# Side-chain replacements in a nanobody against an HNH nuclease domain-containing protein

The target was an HNH nuclease domain-containing protein, modelled with this sequence: MDAALTRLVWQRAKGCCEYCQTPQAADEIAFQIDHVMARKHGGPTTVDNLCLSCFHCNSSKGSDIATLAPRTRRLVPLFNPRRQEWPRHFRWEGAYQVGRTQIGDATIVLLKINDPFRVDLRETLIEEGVFPPV

The starting binder was this nanobody, numbered sequentially like the target: EVQLLESGGGEVQPGGSLRLSCAASGFTFSSYWMSWYRQAPGKQREWVSVIFRSGKTRYAESVKGRFTISRDNAKNTLYLQMSSLRAEDTAVYYCARKDGIGEGYVITSWGQGTLVTVKP

Folding the sequences together gives this model.
């Protein structure tokens, strides 16, 4: 992937994970440029299918593009940062990411966004005055 | 000009202790997150620890319980107290200033490094 595309993806995300909004500055593991639709599913390497993700969101998502909604067990797509607006699907309640939709809820569960280790980091960042990002 | 100057490296036996220091100048030290990284021969540079402005700390799993990061804002100095040292801790240790703003490639300044050697 060329350097210009890499810079665009990082700049567009403002250095934050596009699923959980954690800033790279706060994380010990380098963030990755991820295919929203995995190459396994025919996802292209283009600006419309790339996002910045933290190690934990990237690892938990893998090649998945859908999962079961927690309460209804209906198959729903994961949040797509290239097609969907983050605030329509999520909000912050302190250091906890809370879903506004079944897509939001399913994404939080699949990506393990509220695992205690991750919540603890966000609590620290809130105390530091740098979370959530504007 | 931002300067970060590490000291305190040296040779030590396994199980031994060392204290690293990083003297900082050219910026408002208390306003920044500060961190330690290390690079073993032939390896990529890896994160060791961070200390936030509040004094809260985080550690890499490989060093948790053995290393303690601290800062003295009055002396513009960052410290790393290392104990129970192991051969795998042999590396050049770097002081780094972390900038909490925005582009995600975020280490804005590095020190020159100090060598820690744990004898086999």
């Amino acid at each position: 992937m060329d350097a210009a595309l890499t810079r665009l993806v990082w700049q567009r995300a403002k250095g934050c994970c596009e699923y959980c909004q954690t800033p790279q500055a706060a994380d010990e593991i380098a963030f990755q440029i991820d295919h929203v639709m995995a190459r396994k599913h025919g996802g292209p390497t283009t600006v419309d299918n790339l996002c910045l993700s933290c190690f934990h969101c990237n690892s938990s998502k893998g090649s998945d593009i859908a999962t079961l909604a927690p309460r209804t067990r209906r198959l729903v797509p994961l949040f797509n940062p290239r097609r969907q607006e983050w605030p329509r699907h999520f909000r912050w309640e302190g250091a906890y990411q809370v879903g506004r939709t079944q897509i939001g809820d399913a994404t939080i569960v699949l990506l393990k966004i509220n695992d205690p280790f991750r919540v603890d980091l966000r609590e620290t960042l809130i105390e530091e005055g740098v979370f959530p990002p504007v | 000009e931002v300067q970060l100057l590490e000291s305190g490296g040296g040779e030590v036996q396994p199980g031994g202790s060392l204290r690293l220091s990083c003297a900082a100048s050219g910026f408002t030290f208390s306003s920044y997150w500060m961190s330690w990284y290390r690079q073993a021969p032939g390896k990529q540079r890896e994160w060791v620890s961070v200390i936030f402005r509040s004094g809260k700390t985080r550690y890499a799993e490989s060093v948790k319980g053995r290393f303690t990061i601290s800062r003295d804002n009055a002396k513009n100095t960052l410290y790393l107290q290392m104990s129970s040292l192991r051969a795998e801790d042999t590396a050049v240790y770097y002081c780094a200033r972390k900038d909490g703003i925005g582009e995600g490639y975020v280490i804005t300044s590095w020190g020159q490094g100090t060598l820690v050697t744990v004898k086999p």

All structures and binding effects described here were inferred by computation, and none was measured.

1. The first variant combined Arg58Lys in the binder's CDR2 with Gly102Leu in CDR3, and predicted affinity decreased relative to the starting design. Arg58 had formed a salt bridge with target Asp120 and rested against Leu121, while Gly102 had only grazed target Lys14. Lysine keeps the positive charge but has a shorter reach and lacks arginine's flat guanidinium group, which may have mattered here. However, the variant could not be placed reliably on the target, and neither replacement was tested alone. The starting design remained the reference, meaning the best design so far, on which the next variant was built.

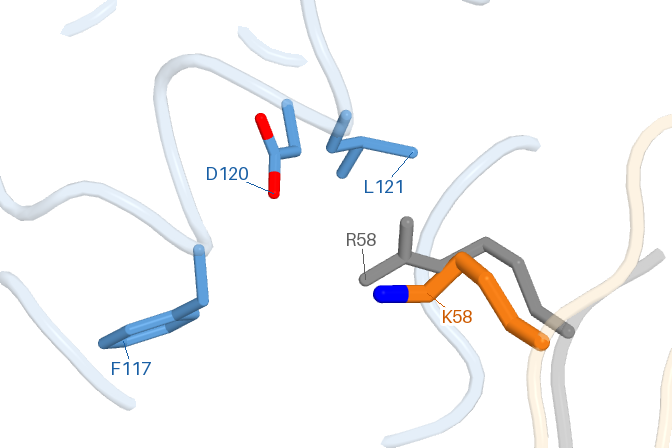
Binder replacement Arg58Lys near target Phe117, Asp120 and Leu121, with the old side chain in gray, the new one in orange and target residues in blue. Throughout, dashed lines are the polar contacts of just the one model drawn; the text counts only contacts that most of the models share.

2. Phe52Gly and Arg53Ser, made together in CDR2, were predicted to destabilize the complex severely. In the reference, Phe52 lay against Thr124 and Glu128 on a target helix, and Arg53 held that same glutamate through a salt bridge and a hydrogen bond to its backbone. No dependable binding arrangement emerged for the variant. Removing both an aromatic surface and a positive charge probably loosened the grip on this helix, though the share of each was unknown. Both replacements were dropped.

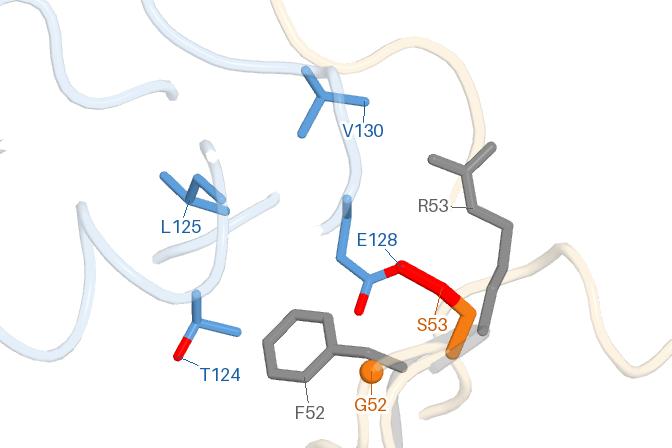
Binder replacements Phe52Gly and Arg53Ser beside target Thr124, Leu125, Glu128 and Val130.

3. With Phe52Leu alone, predicted affinity decreased sharply, and the reference stayed as it was. Leucine is still hydrophobic, but it is smaller than phenylalanine and branched rather than flat. Its contacts were uncertain, yet the result suggested that hydrophobic character alone could not substitute for the ring that had covered target Thr124 and Glu128.

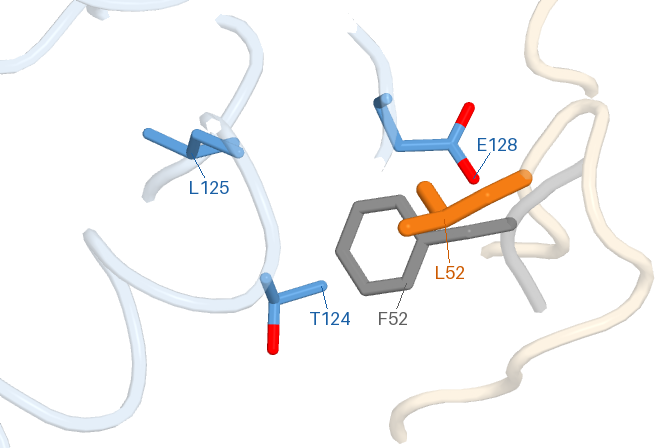
Binder replacement Phe52Leu with target Thr124, Leu125 and Glu128.

4. Phe52Asn put a small amide at the same CDR2 position and was predicted to destabilize the complex greatly. No trustworthy geometry was obtained. Asparagine offers little nonpolar surface for the methyl group of target Thr124 or the methylenes of Glu128, and burying an amide is costly unless it finds hydrogen-bond partners. Either drawback could have contributed, and Phe52 was retained.

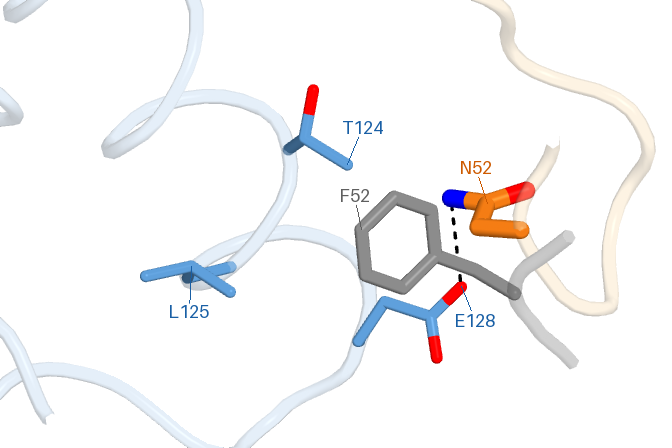
Binder replacement Phe52Asn next to target Thr124, Leu125 and Glu128.

5. Arg58Glu reversed a charge in CDR2 and brought a large decrease in predicted affinity. Where arginine had paired with target Asp120, glutamate would be expected to repel it, and the shorter chain might also cover less of target Leu121. Both explanations remained inferences, because the variant's position on the target was unresolved. The reference kept its arginine.

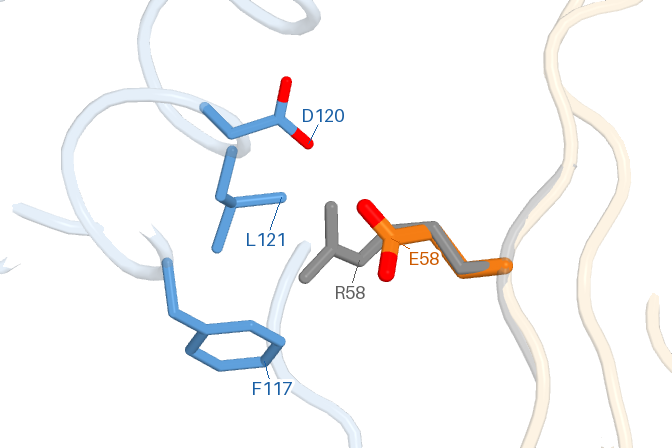
Binder replacement Arg58Glu, with the variant laid onto the reference pose, near target Phe117, Asp120 and Leu121.

6. Phe52His exchanged one aromatic ring for another, and predicted affinity decreased steeply. The modelling did not establish where the histidine would sit. Its ring is smaller and more polar than phenylalanine's, so the patch formed by target Thr124 and Glu128 appeared to prefer a side chain that was at once large, flat and nonpolar. That reading also fitted the leucine, asparagine and glycine variants. The reference was unchanged.

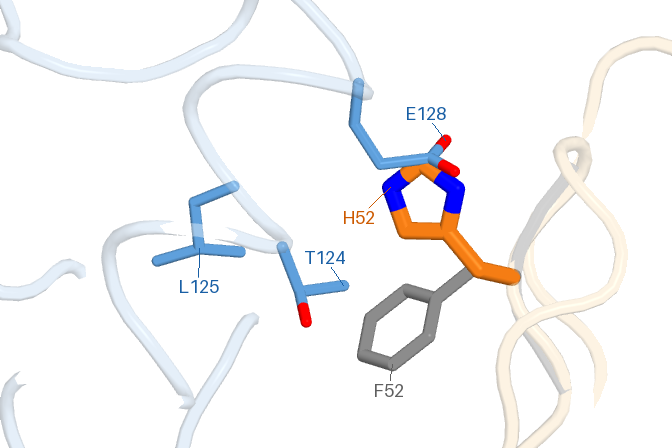
Binder replacement Phe52His, superimposed on the reference pose, with target Thr124, Leu125 and Glu128.

7. Pairing Phe52His with Val106Phe in CDR3 was predicted to destabilize the complex strongly. Val106 had touched target Ala25, on a different helix from the one under Phe52, and the new contacts could not be assigned with confidence. Since the histidine alone had already caused a large loss, this variant showed only that extra bulk at position 106 did not rescue it. Neither replacement was kept.

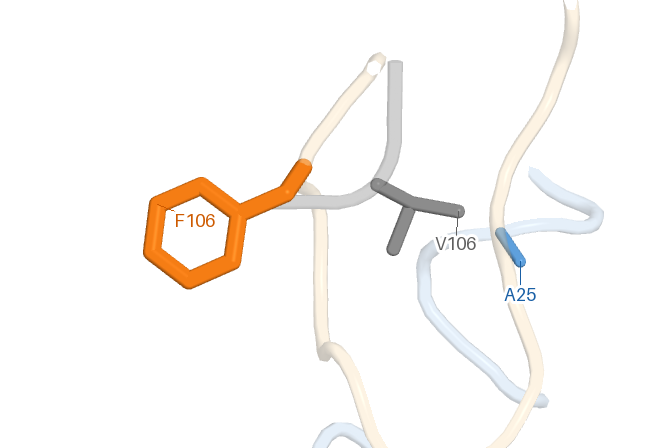
Binder replacement Val106Phe beside target Ala25, with the variant laid onto the reference pose.

8. When Phe52Leu was combined with Gly102Thr in CDR3, predicted affinity again decreased by a wide margin. Threonine added a hydroxyl group where glycine had made only glancing contact with target Lys14, but no reliable model showed whether it found a partner. Losing the ring against target Thr124 and Glu128 could have accounted for the result, as in variant 3, so the effect of threonine remained open. The starting design was still the reference.

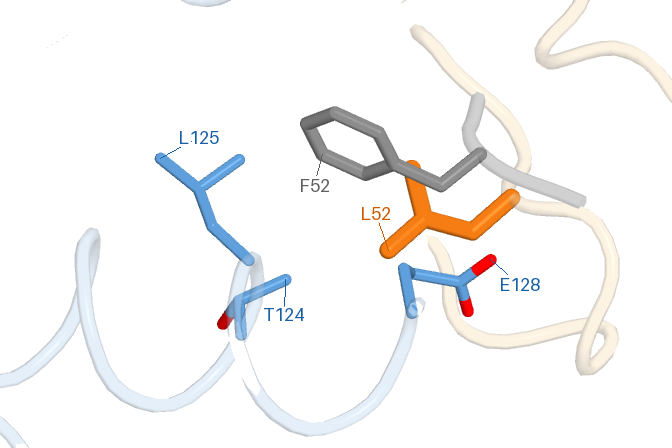
The Phe52Leu replacement of this binder variant among target Thr124, Leu125 and Glu128.

9. Gly104Ala added a methyl group to CDR3, and predicted affinity increased. Glycine had scarcely reached target Trp10 and Gly15, whereas alanine settled against Gln11 in a target helix. The small side chain probably supplied some useful packing without demanding much room. This variant became the reference.

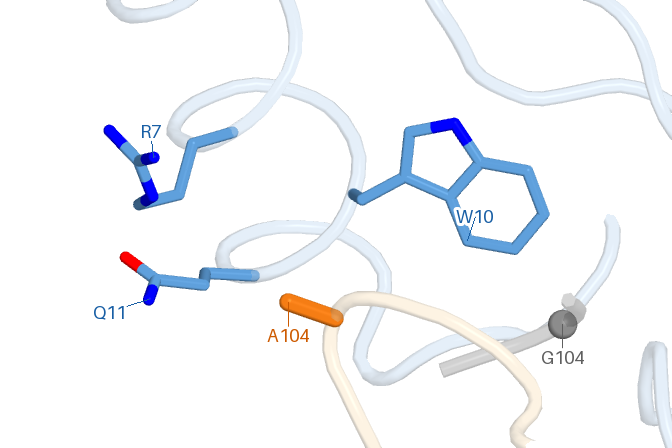
Binder replacement Gly104Ala near target Arg7, Trp10 and Gln11, with the previous binder laid onto the new pose.

10. Ser54Arg, in CDR2, was predicted to stabilize the complex. Serine had hydrogen-bonded to target Glu128 through both its backbone and its side chain. Arginine preserved the backbone bond, gave up the other, and lay against target Glu127. A long, positively charged side chain plausibly suited this acidic stretch of helix, although no salt bridge was modelled for it. The replacement joined Ala104 in the new reference.

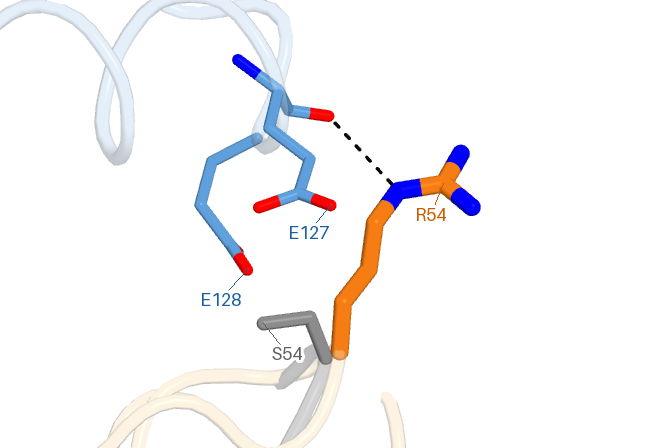
Binder replacement Ser54Arg alongside target Glu127 and Glu128.

11. Gly100Phe was introduced in CDR3 together with Ala104Gly, which restored the original glycine, and predicted affinity increased. Gly100 had merely brushed target Ala25, but Phe100 packed against both Ala25 and Val130. Ala104, by now only in light contact with target Trp10 and Gln11, gave way to a glycine whose backbone hydrogen-bonded to the backbone of Ala25. Neighbouring contacts shifted too: binder Glu103 and Tyr105 came to rest on target Lys14, and Tyr105 gained a hydrogen bond to the backbone of target Trp10. Meanwhile, binder Ile101 lost contact with target Val130, and binder Val106 with target Gln24. The ring and the flexible glycine may have let the loop seat itself better, but their contributions were not separated. Both were carried into the reference.

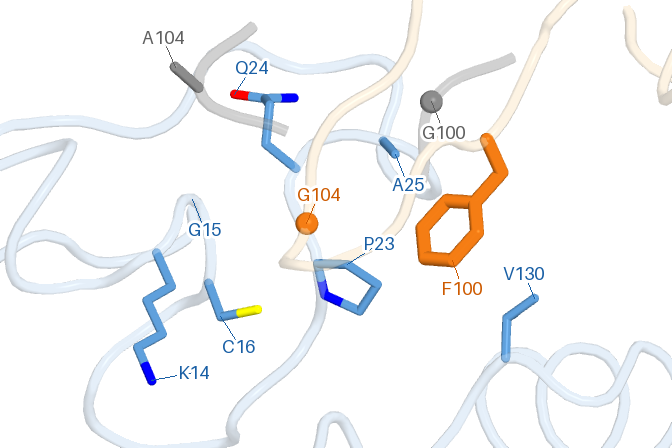
Binder replacements Gly100Phe and Ala104Gly near target Lys14, Gly15, Gln24, Ala25 and Val130, with the previous binder laid onto the new pose.

12. Trp33Arg in CDR1, combined with Arg58Trp in CDR2, was predicted to destabilize the complex severely. Trp33 had nestled among target Ala26, Leu125, Glu128 and Val130 and hydrogen-bonded to Glu128. Arg58 still leaned on target Leu121, although this reference no longer showed its salt bridge to Asp120. The variant gave no convincing bound structure. A charged chain may have fitted poorly in the largely nonpolar site of Trp33, or a rigid indole may have been awkward at position 58. Both replacements were set aside.

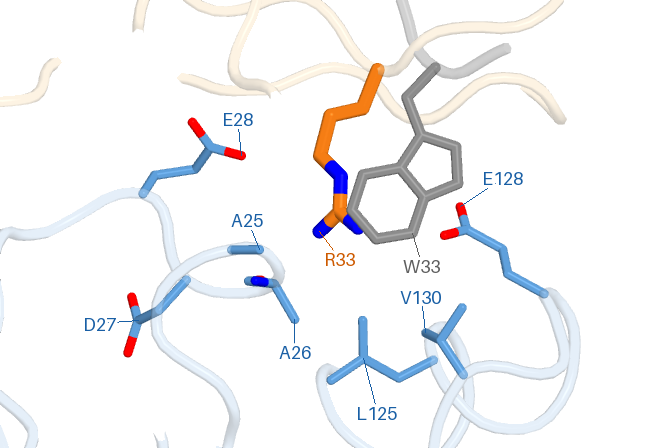
Binder replacement Trp33Arg with target Ala25, Ala26, Glu28, Leu125, Glu128 and Val130.

13. Arg54Ser in CDR2 and Tyr105Gly in CDR3 together produced a large decrease in predicted affinity. Ser54 regained its side-chain hydrogen bond to target Glu128 but lacked arginine's contact with Glu127. Tyr105 had hydrogen-bonded to the backbones of target Trp10 and Gly15 while covering Lys14 and Gly15, whereas glycine hardly met Lys14. Target Glu28 also lost a hydrogen bond from binder Tyr37 and a salt bridge from binder Lys98. Removing the tyrosine looked costly, but variant 10 suggested that the return to serine contributed too. The reference stood.

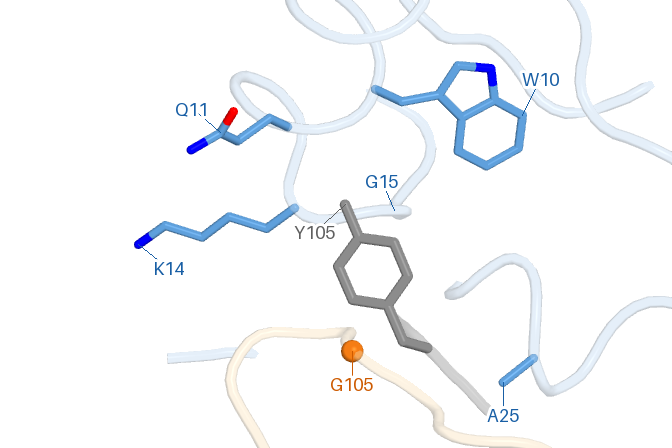
Binder replacement Tyr105Gly among target Trp10, Gln11, Lys14, Gly15 and Ala25.

14. With Gly104Tyr in CDR3, predicted affinity decreased sharply. Tyrosine made contact with target Lys14, but the backbone hydrogen bond to target Ala25 disappeared. Binder Glu103 and Tyr105 both lost their packing against Lys14, and Tyr105 lost its bond to target Trp10. Given that alanine had been favorable here in an earlier reference, the likely problem was a bulky ring displacing its neighbours. Gly104 was retained.

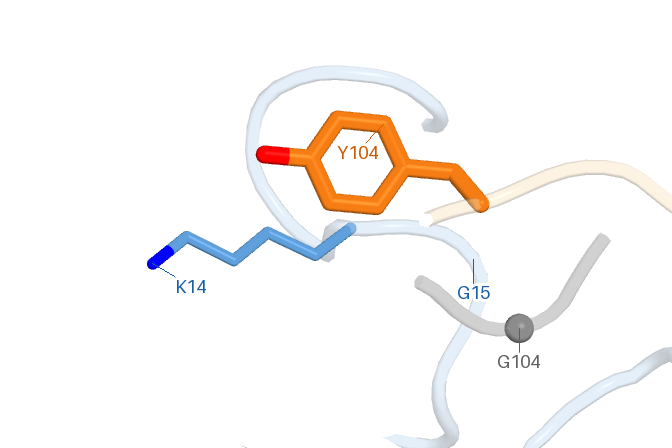
Binder replacement Gly104Tyr near target Lys14 and Gly15, with the reference binder laid onto the new pose.

15. Arg58Gly, in CDR2, was predicted to destabilize the complex greatly. Arginine had packed against target Leu121, while glycine made no persistent contact. The losses spread further: binder Tyr37 no longer hydrogen-bonded to target Glu28, and target Glu127 lost both its packing with binder Arg54 and its salt bridge with binder Lys56. The long side chain therefore seemed to help position the binder as a whole, even without a salt bridge to Asp120. The replacement was not adopted.

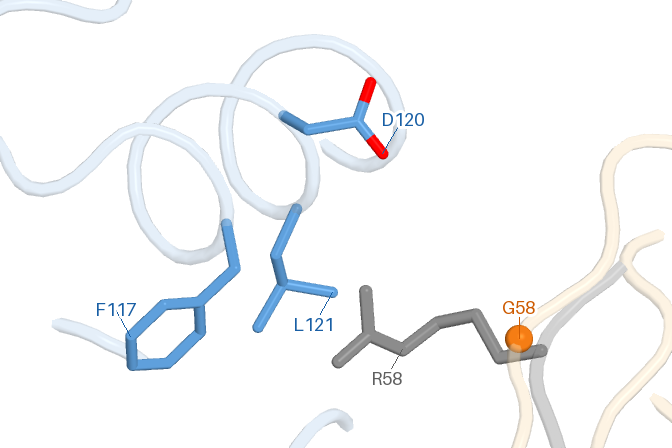
Binder replacement Arg58Gly facing target Phe117, Asp120 and Leu121.

The best design overall was variant 11, whose predicted affinity was far above that of the starting design. Because position 104 had returned to glycine, it differed from the start only by Ser54Arg and Gly100Phe, and its interface was modelled with confidence.

Its sequence was: EVQLLESGGGEVQPGGSLRLSCAASGFTFSSYWMSWYRQAPGKQREWVSVIFRRGKTRYAESVKGRFTISRDNAKNTLYLQMSSLRAEDTAVYYCARKDFIGEGYVITSWGQGTLVTVKP

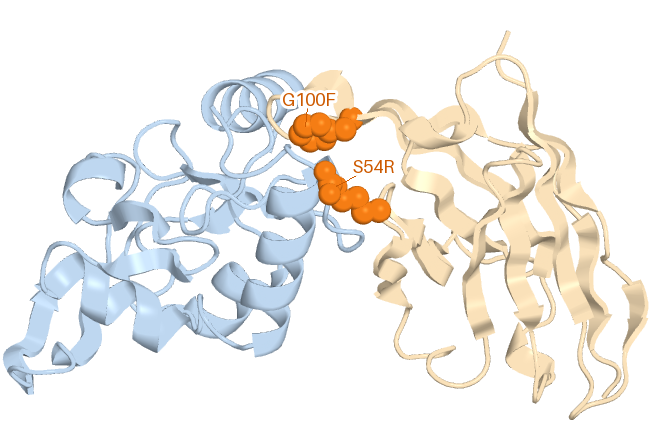
The whole final complex, with the target in pale blue, the binder in pale orange, and the side chains introduced by Ser54Arg and Gly100Phe as orange spheres.

Along the target helix running from Asp120 to Glu128, the predictions favored a binder that combined aromatic packing with long, positively charged side chains. The clearest evidence was for a large, flat, nonpolar ring at binder position 52 and for arginine at positions 54 and 58, all tested by single replacements. Binder Trp33 and Arg53 also engaged target Glu128, though they were changed only in pairs, and the case for binder Lys56 rested on its contacts alone.

In CDR3, the favored arrangement had Phe100 spanning target Ala25 and Val130, a small residue at position 104 (glycine when paired with Phe100), and Tyr105 offering both a ring and hydrogen bonds to the region around target Trp10, Lys14 and Gly15. Binder Tyr37, Trp47 and Lys98, which were never varied, surrounded target Glu28. The predictions argued against smaller or more polar residues at position 52, a negative charge or a missing side chain at position 58, and bulk at position 104.